# Nanobody changes against an Abi family protein

The target is an Abi family protein from Pseudomonadota, possibly a single domain of it. The binding site consists mostly of helices near the end of the chain, together with a short loop.

Target sequence: MTSTKLPELDASSLSHVVATLTRPRLSKYLRVTRNNAQQALRLYVLNTKVSAAVMTDLHYIEVALRNKFDRELAAKFGHEWFKDAGFLALVDGRSHAILLKAQKDAAKHWPKGKALPSGKVIAELTFGFWLQLTDSKLEHKLWVPCLHKAFAPRKAPKRAIFNQQLEKLRQLRNRVAHHEPIFHLDLLDAHHRIFEVGQLLCPTTARVMDQTSTVQRQVMGLTKYCKRRGL

Starting nanobody: QVQLQESGGGLVQPGGSLRLSCAASGSDISDYTMGWYRQAPGKQREQVATINVVGFSEYADSVKGRFTISRDNAKNTVYLQMNSLKPEDTAVYYCNAKLYPSPSRVYESWGQGTQVTVSS

Co-folded model of the target and the binder:
């Protein structure tokens, strides 16, 4: 049984795909495969598969982080903490603009005259917003009095270490979301980091991620391909 | 359990070159992410270069273009070629090996280090 996971195209079909994806988008793959378009396309396909697996695992992290931090902010500042004067006094004007935009975007499809649910606003806030709440400038203003409680009853991580881990995940998440290459990264380390953060946020969720993740299988497939081709 | 032994350190003038070797024993390194780290006196240990299981390398910005990590799985050895050395490269250089049996586990091993001194 031949492998059906990687394409094999004749020269004409290969030329059409390269024209569609474009040489700039394929440039990293072409460079690594020494301008062999067939091998570049196969590597591109392997990259898409591992990227999808990574994004699936990151979904749990983003949802857990958002909901855990929202819960603690709501407990301290109220369900509409993003409007609360006490909270707004702690964060900078960039955060104010992000929160105003989230409210506008959430209201876009919500009936005029009806109260906008806070959950709709929270859902508009990106991973980067939640990450910035762990910044060193907010350690005494927000982490110590509030956000560290998100990890209770377990001991909270050190803010600086957690912030560093989240920043690495944000960078990975952004590359995946923008369809950038990740095949050249230390994906086993990145996968371990995803699960480490999951364990900090919710051990039971991390167990679900461990049981369902396909990242390690996709990395093994990528590794076998690259070793066979001398890459 | 993999055991790591660095060699090739020494004293070199600015602009000079050194090649560090990390000989591994006890396990085949082909499934390990291998790396070089360094620690100057009074400083935290920092990543210099890594080479993953696929064979792709990453470098610290401060050494990019000057240092090259490579692996020879047949000899169970990892190298760091250091060119255009600067006084700020002075440190103890450590070899590192990481194995990921599962997403939640990492087995990490360190060598004892080799001193690199760059001075006129």
């Amino acid at each position: 049984m031949t492998s059906t996971k990687l394409p094999e195209l004749d020269a004409s079909s290969l030329s059409h795909v390269v024209a569609t994806l474009t040489r700039p988008r394929l440039s990293k793959y072409l460079r690594v495969t020494r301008n062999n378009a067939q091998q570049a396309l196969r590597l591109y396909v392997l990259n898409t598969k591992v990227s999808a697996a990574v994004m699936t695992d990151l979904h749990y992290i983003e949802v857990a982080l958002r909901n855990k931090f929202d819960r603690e902010l709501a407990a301290k500042f109220g369900h509409e903490w993003f409007k609360d004067a006490g909270f707004l006094a702690l964060v900078d004007g960039r955060s104010h603009a992000i929160l105003l935009k989230a409210q506008k975007d959430a209201a876009k499809h919500w009936p005029k005259g009806k109260a906008l649910p806070s959950g709709k606003v929270i859902a508009e806030l990106t991973f980067g917003f939640w990450l910035q709440l762990t910044d060193s400038k907010l350690e005494h203003k927000l982490w110590v009095p509030c956000l560290h409680k998100a990890f209770a009853p377990r001991k909270a991580p050190k803010r600086a270490i957690f912030n560093q881990q989240l920043e690495k995940l944000r960078q990975l998440r952004n590359r995946v979301a923008h369809h950038e290459p990740i095949f050249h990264l230390d994906l086993l380390d990145a996968h371990h980091r995803i699960f480490e953060v999951g364990q900090l946020l919710c051990p039971t969720t991390a167990r679900v991620m461990d049981q369902t993740s396909t990242v390690q299988r996709q990395v093994m497939g990528l590794t076998k391909y690259c070793k066979r081709r001398g890459l | 359990q993999v055991q790591l032994q660095e060699s090739g350190g020494g004293l070199v003038q600015p602009g000079g070159s050194l090649r560090l070797s990390c000989a591994a024993s006890g396990s085949d390194i082909s499934d390990y992410t291998m790396g070089w780290y360094r620690q100057a006196p009074g400083k935290q240990r920092e990543q210099v270069a890594t080479i993953n299981v696929v064979g792709f390398s990453e470098y610290a910005d401060s050494v990019k273009g000057r240092f090259t990590i490579s692996r020879d799985n047949a000899k169970n050895t990892v190298y760091l070629q250091m060119n255009s050395l600067k006084p700020e490269d002075t440190a103890v250089y450590y070899c590192n090996a990481k194995l990921y049996p599962s997403p939640s586990r990492v087995y990490e091993s360190w060598g004892q280090g080799t001193q690199v001194t760059v001075s006129s």

None of these binders has been made or assayed, so all structures and binding effects are computed. Numbering runs sequentially along each chain and follows no antibody scheme.

In the starting model, the nanobody's CDR2 loop places Asn52 at target Leu185 and Asp186, Val53 at target Leu188, Val54 at target Thr223 and Cys226, and Phe56 at target Val32, Phe183 and His184. From CDR3, Tyr100, Pro103 and Val106 gather around target His192. Every change is in the nanobody, and each mutant is built on and compared with the running best, initially the starting design.

## Pro103Gly/Ser104Arg

What does Pro103Gly/Ser104Arg do to binding?

Prediction: The pair is predicted to improve binding and becomes the running best. Gly103 gives up proline's contacts with target His191 and Phe195, but keeps the backbone hydrogen bond to target His192 and adds one to target Gln216. Ser104 only grazes the target, whereas Arg104 lies against target Phe195 and Asp210. A freer backbone or the longer, positive side chain could be responsible.

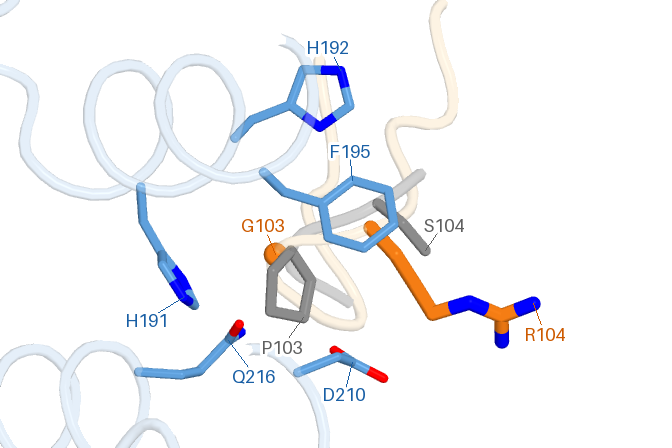
Pro103Gly/Ser104Arg, with old side chains in gray, new ones in orange, and target His191, His192, Phe195, Asp210 and Gln216 in blue. These views use one predicted model apiece and draw its polar contacts as dashes; the text counts only contacts that most of the models share.

## Ser30Pro/Arg105Val

How does Ser30Pro/Arg105Val compare?

Prediction: It ranks about level, and the running best stays. Before and after, position 30 merely brushes target Lys227 and position 105 brushes target His192, which may explain the tolerance. Nanobody Arg104 gains a salt bridge to target Asp210 without evident benefit.

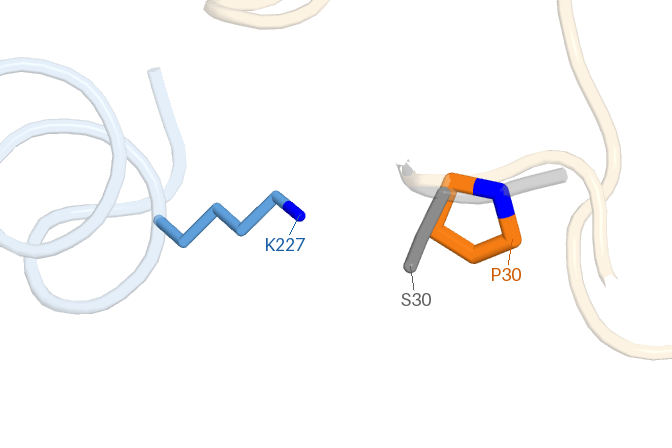
Ser30Pro beside target Lys227.

## Tyr100Phe

What follows when Tyr100Phe removes a hydroxyl group?

Prediction: The change is predicted to impair binding, so tyrosine stays. Phenylalanine still rests on target Leu188, Asp189 and His192, but the hydrogen bond to Asp189 disappears, as does a backbone bond to target Gln216. The hydroxyl probably anchors the residue by bonding to the acidic side chain.

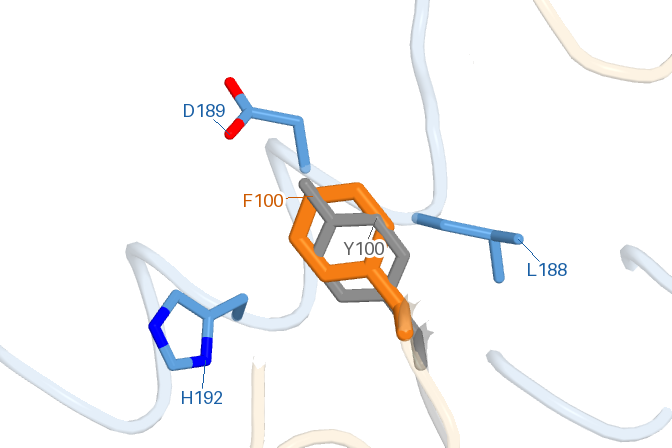
Tyr100Phe with target Leu188, Asp189 and His192.

## Val53Ser/Val106Tyr

Where does Val53Ser/Val106Tyr rank?

Prediction: It ranks lower and is set aside. Ser53 loses valine's contact with target Leu188 and hardly reaches target Thr223 and Lys227, while Tyr106, like valine, meets target His192. Nanobody Asn52 and Tyr100 each lose a hydrogen bond, and new contacts elsewhere, including salt bridges, do not compensate. Lost hydrophobic packing at 53 is a plausible cause, though Tyr106 may contribute.

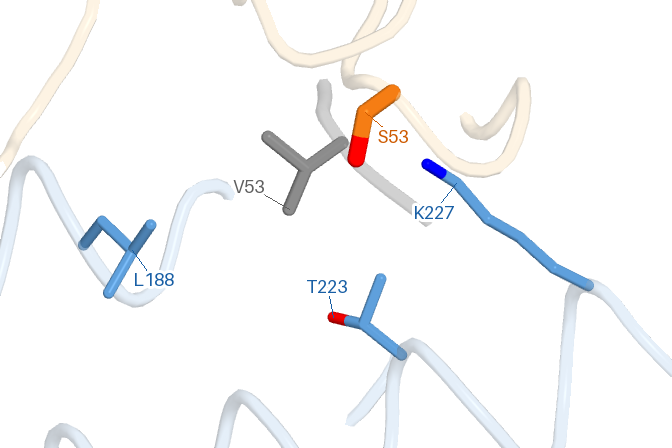
Val53Ser with target Leu188, Thr223 and Lys227.

## Tyr100Trp/Arg104Tyr

What is the effect of the aromatic changes Tyr100Trp/Arg104Tyr?

Prediction: The result is a large predicted loss, and neither is kept. Trp100 shifts toward target His191, Val215 and Val219, without tyrosine's hydrogen bonds to target Asp189 and Gln216. Tyr104 still meets target Phe195 and Asp210 and adds a backbone bond to target His192, but carries no positive charge. Nanobody Val53 also leaves target Leu188, suggesting that the new rings disturb the wider fit.

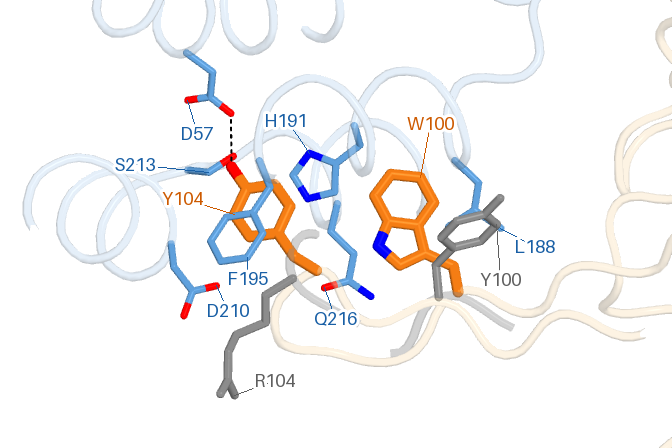
Tyr100Trp/Arg104Tyr among target residues including Leu188, His191, Phe195, Asp210 and Gln216.

## Ser102Phe

How does the design respond to Ser102Phe?

Prediction: It ranks far lower, so serine remains. Ser102 lightly touches target Asp210 and Gln216. The mutant cannot be placed reliably on the target, so crowding by the ring is only a guess.

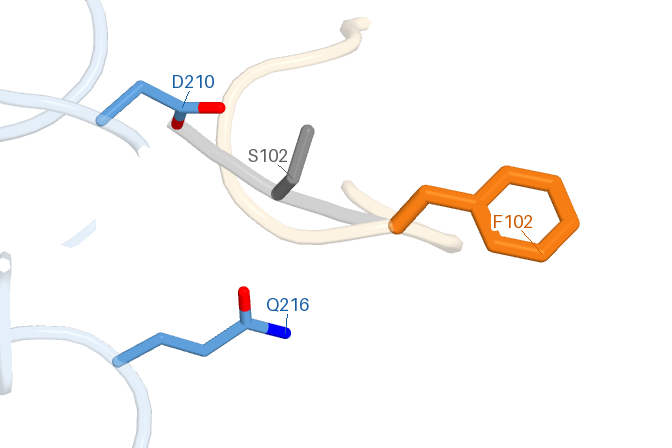
Ser102Phe near target Asp210 and Gln216.

## Arg104Lys

Does exchanging positive side chains, Arg104Lys, matter?

Prediction: Modelled binding is essentially unchanged, and arginine is retained. Both residues lie against target Phe195 and Asp210, and lysine forms a salt bridge with the latter. Either long, positive side chain appears to suit this aromatic and acidic patch.

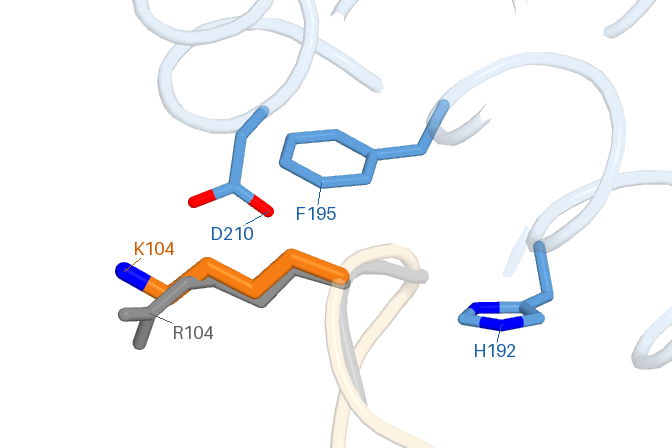
Arg104Lys with target His192, Phe195 and Asp210.

## Phe56Tyr/Arg105Lys

What comes of Phe56Tyr/Arg105Lys?

Prediction: The mutant roughly ties with the running best and is not adopted. Tyr56 keeps the ring against target Phe183 and His184, trading contact with target Val32 for a hydrogen bond to the backbone of target Leu231. Position 105 stays peripheral, and nanobody Arg104 gains its salt bridge to target Asp210. The conserved ring may explain the tie.

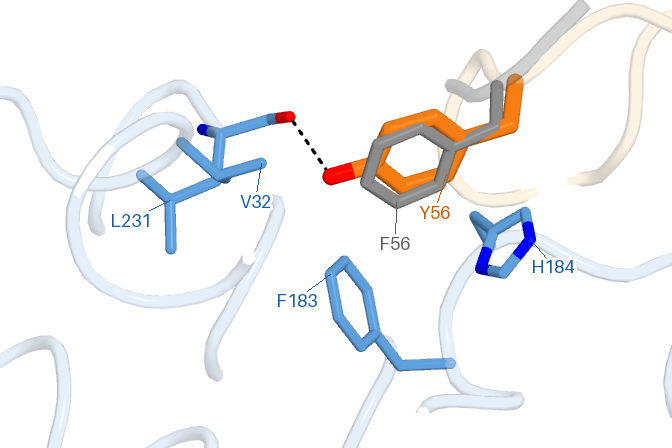
Phe56Tyr with target Val32, Phe183, His184 and Leu231.

## Tyr100Leu/Pro101Tyr

How does Tyr100Leu/Pro101Tyr fare?

Prediction: It is predicted to impair binding greatly and is dropped. In the running best, Tyr100 bonds to target Asp189 and Gln216, while Pro101 scarcely touches the target. No dependable structure of the mutant complex emerges, so its contacts are unknown. Losing tyrosine's bonds or proline's restraint on the loop could each matter.

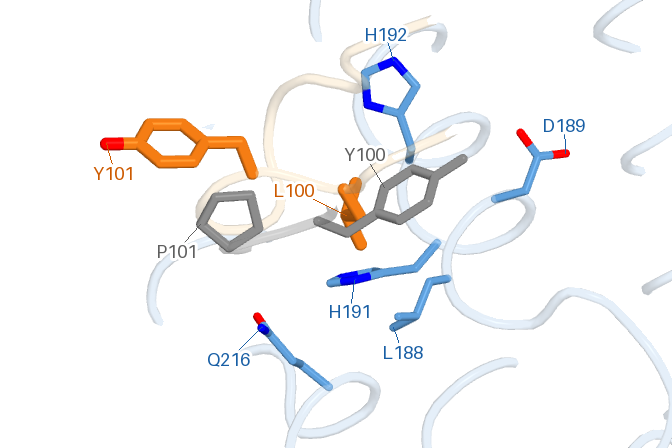
Tyr100Leu/Pro101Tyr with target Leu188, Asp189, His191, His192 and Gln216.

## Val53Ile

What does the extra carbon of Val53Ile do?

Prediction: It brings a predicted gain, and this mutant becomes the running best. Ile53 keeps valine's contact with target Leu188 and also reaches target Met220 and Thr223. The longer hydrophobic side chain probably fills this largely nonpolar space more completely.

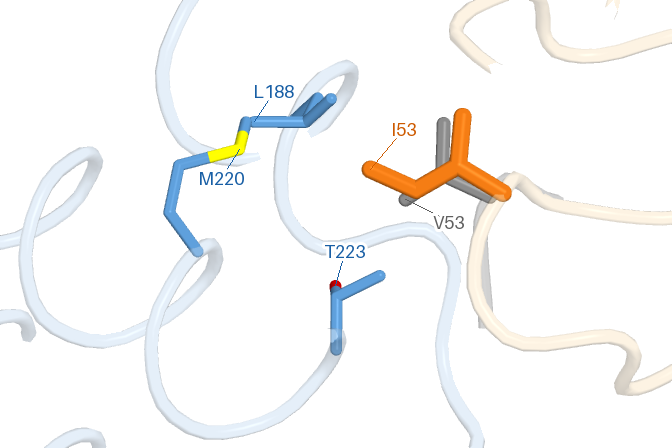
Val53Ile with target Leu188, Met220 and Thr223.

## Asn52Tyr/Val54Ala

Where does Asn52Tyr/Val54Ala stand?

Prediction: It ranks higher, and both changes carry forward. Asn52 hydrogen bonds to the backbone of target Leu185, whereas Tyr52 spreads across target His184, Leu185 and Asp186. Ala54 retains valine's contacts with target Thr223 and Cys226, and nanobody Phe56 now reaches that cysteine too. Broader packing on the target loop may explain the gain, but neither change is tested alone.

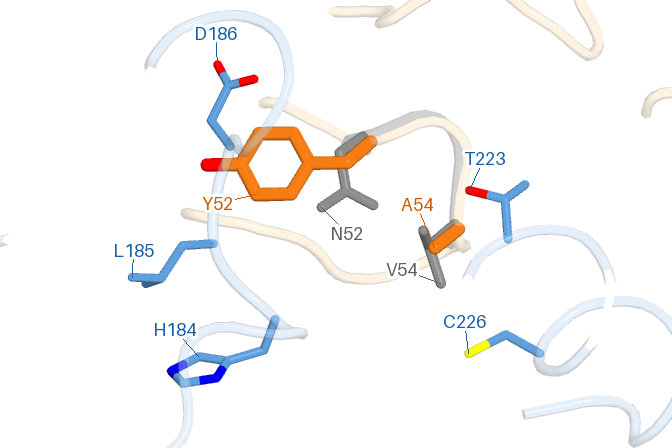
Asn52Tyr/Val54Ala with target His184, Leu185, Asp186, Thr223 and Cys226.

## Tyr52Gln/Phe56Ala

What happens with Tyr52Gln/Phe56Ala?

Prediction: A large predicted loss follows, leaving the running best in place. Gln52 bonds to the backbone of target His184 and touches target Asp186, but covers less of the loop than tyrosine. Ala56 loses target Val32, Phe183 and Cys226 and only skims target His184. Nanobody Ile53 also parts from target Leu188 and Met220, so one or both rings probably help seat CDR2.

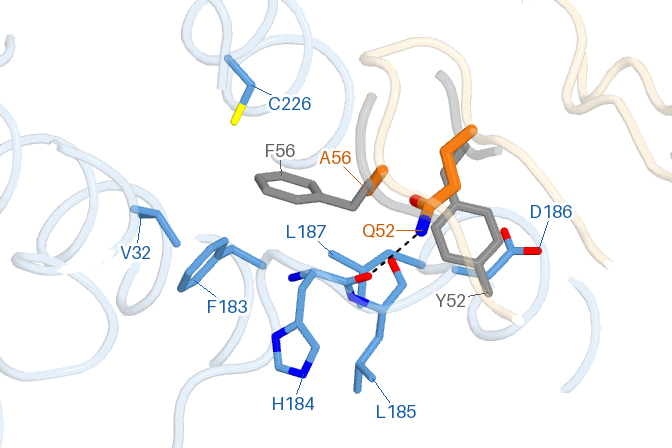
Tyr52Gln/Phe56Ala with target Val32, Phe183 through Leu187, and Cys226.

## Phe56Met/Val106His

How does Phe56Met/Val106His affect the ranking?

Prediction: The mutant ranks far lower and is discarded. In the running best, Phe56 sits among target Val32, Phe183, His184 and Cys226, and Val106 meets target His192. The mutant's placement is too uncertain for contacts to explain the result. Flexible methionine may be a poor substitute for a flat ring, or histidine may fit badly at 106.

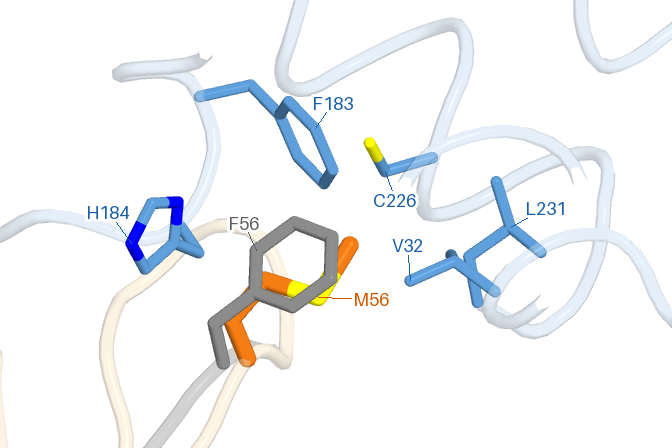
Phe56Met with target Val32, Phe183, His184, Cys226 and Leu231.

## Asp31Glu

What does lengthening an acidic side chain, Asp31Glu, do?

Prediction: Expected binding stays about the same, and aspartate remains. Asp31 only grazes target Lys227, and Glu31 makes no consistent target contact, suggesting that this position contributes little.

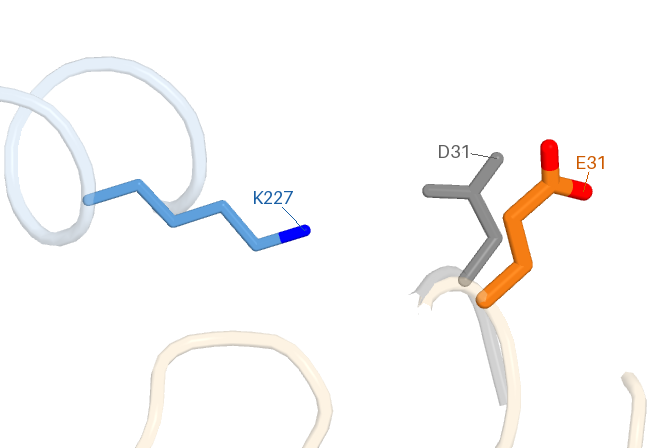
Asp31Glu near target Lys227.

## Gly103Ala

What is the effect of adding a methyl group through Gly103Ala?

Prediction: Neither a clear gain nor a clear loss is predicted, so glycine stays. Ala103 preserves the backbone bond to target His192 and adds contacts with target His191 and Phe195. The extra packing may be offset by reduced backbone freedom, or may simply count for little.

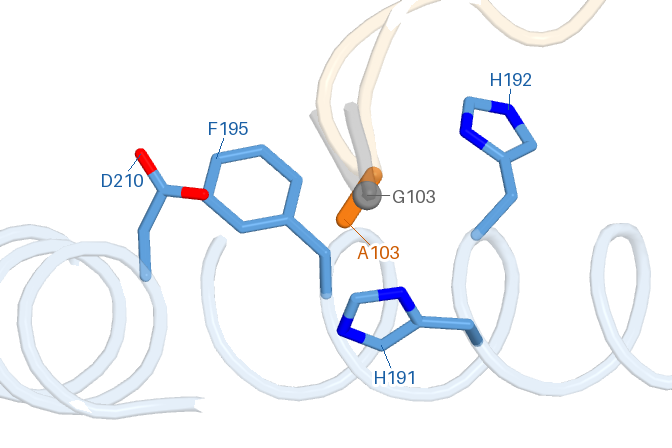
Gly103Ala with target His191, His192, Phe195 and Asp210.

## Ser30Asn/Gly103Phe

How does Ser30Asn/Gly103Phe compare?

Prediction: The pair is predicted to impair binding and is not kept. Asn30 adds a hydrogen bond to target Lys227. Phe103 adds packing against target His191, Phe195 and Asp210, plus a backbone bond to target Gln216. However, nanobody Tyr100 loses its bond to target Asp189. That loss, also seen with Tyr100Phe, may outweigh the new contacts.

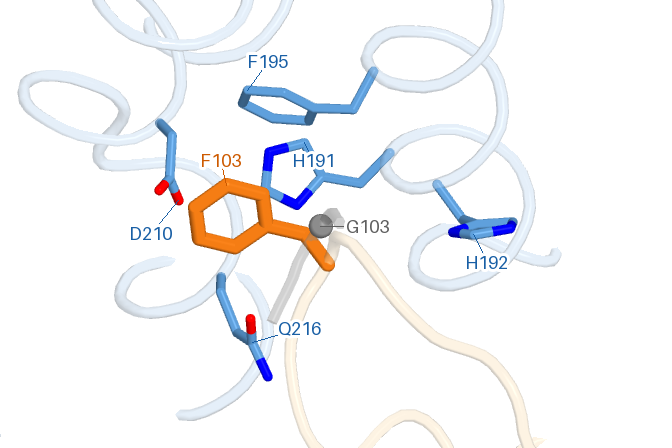
Gly103Phe with target His191, His192, Phe195, Asp210 and Gln216.

## What this target wants from a binder

The best design overall carries Asn52Tyr/Val53Ile/Val54Ala/Pro103Gly/Ser104Arg. It ranks far higher than the start, and its interface is modelled with confidence.

Final nanobody: QVQLQESGGGLVQPGGSLRLSCAASGSDISDYTMGWYRQAPGKQREQVATIYIAGFSEYADSVKGRFTISRDNAKNTVYLQMNSLKPEDTAVYYCNAKLYPSGRRVYESWGQGTQVTVSS

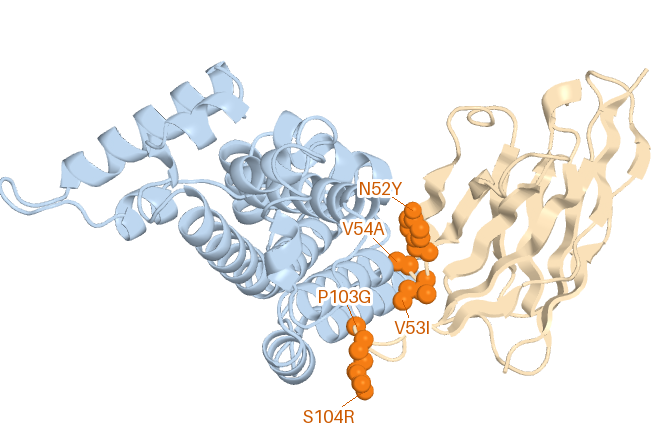
The final complex, with the target in pale blue, the nanobody in pale orange, and side chains that differ from the start as orange spheres.

In CDR2, the predictions favor isoleucine at 53, against target Leu188, Met220 and Thr223. They also favor aromatic rings at 52 and 56 along the target loop from Phe183 to Asp186, with alanine sufficient at 54, although that evidence comes from paired changes.

In CDR3, they favor Tyr100 hydrogen bonded to target Asp189, serine over phenylalanine at 102, glycine or alanine at 103, and arginine or lysine at 104, beside target Phe195 and Asp210. Nanobody positions 31 and 105 appear tolerant.

The predictions argue against removing the Tyr100 hydroxyl or putting a bulky ring at 102. Less certainly, they disfavor a small polar residue at 53, loss of the CDR2 rings, and bulk at 103 or 106. Added contacts, even salt bridges, bring no reliable predicted gain, especially when existing anchors are disturbed.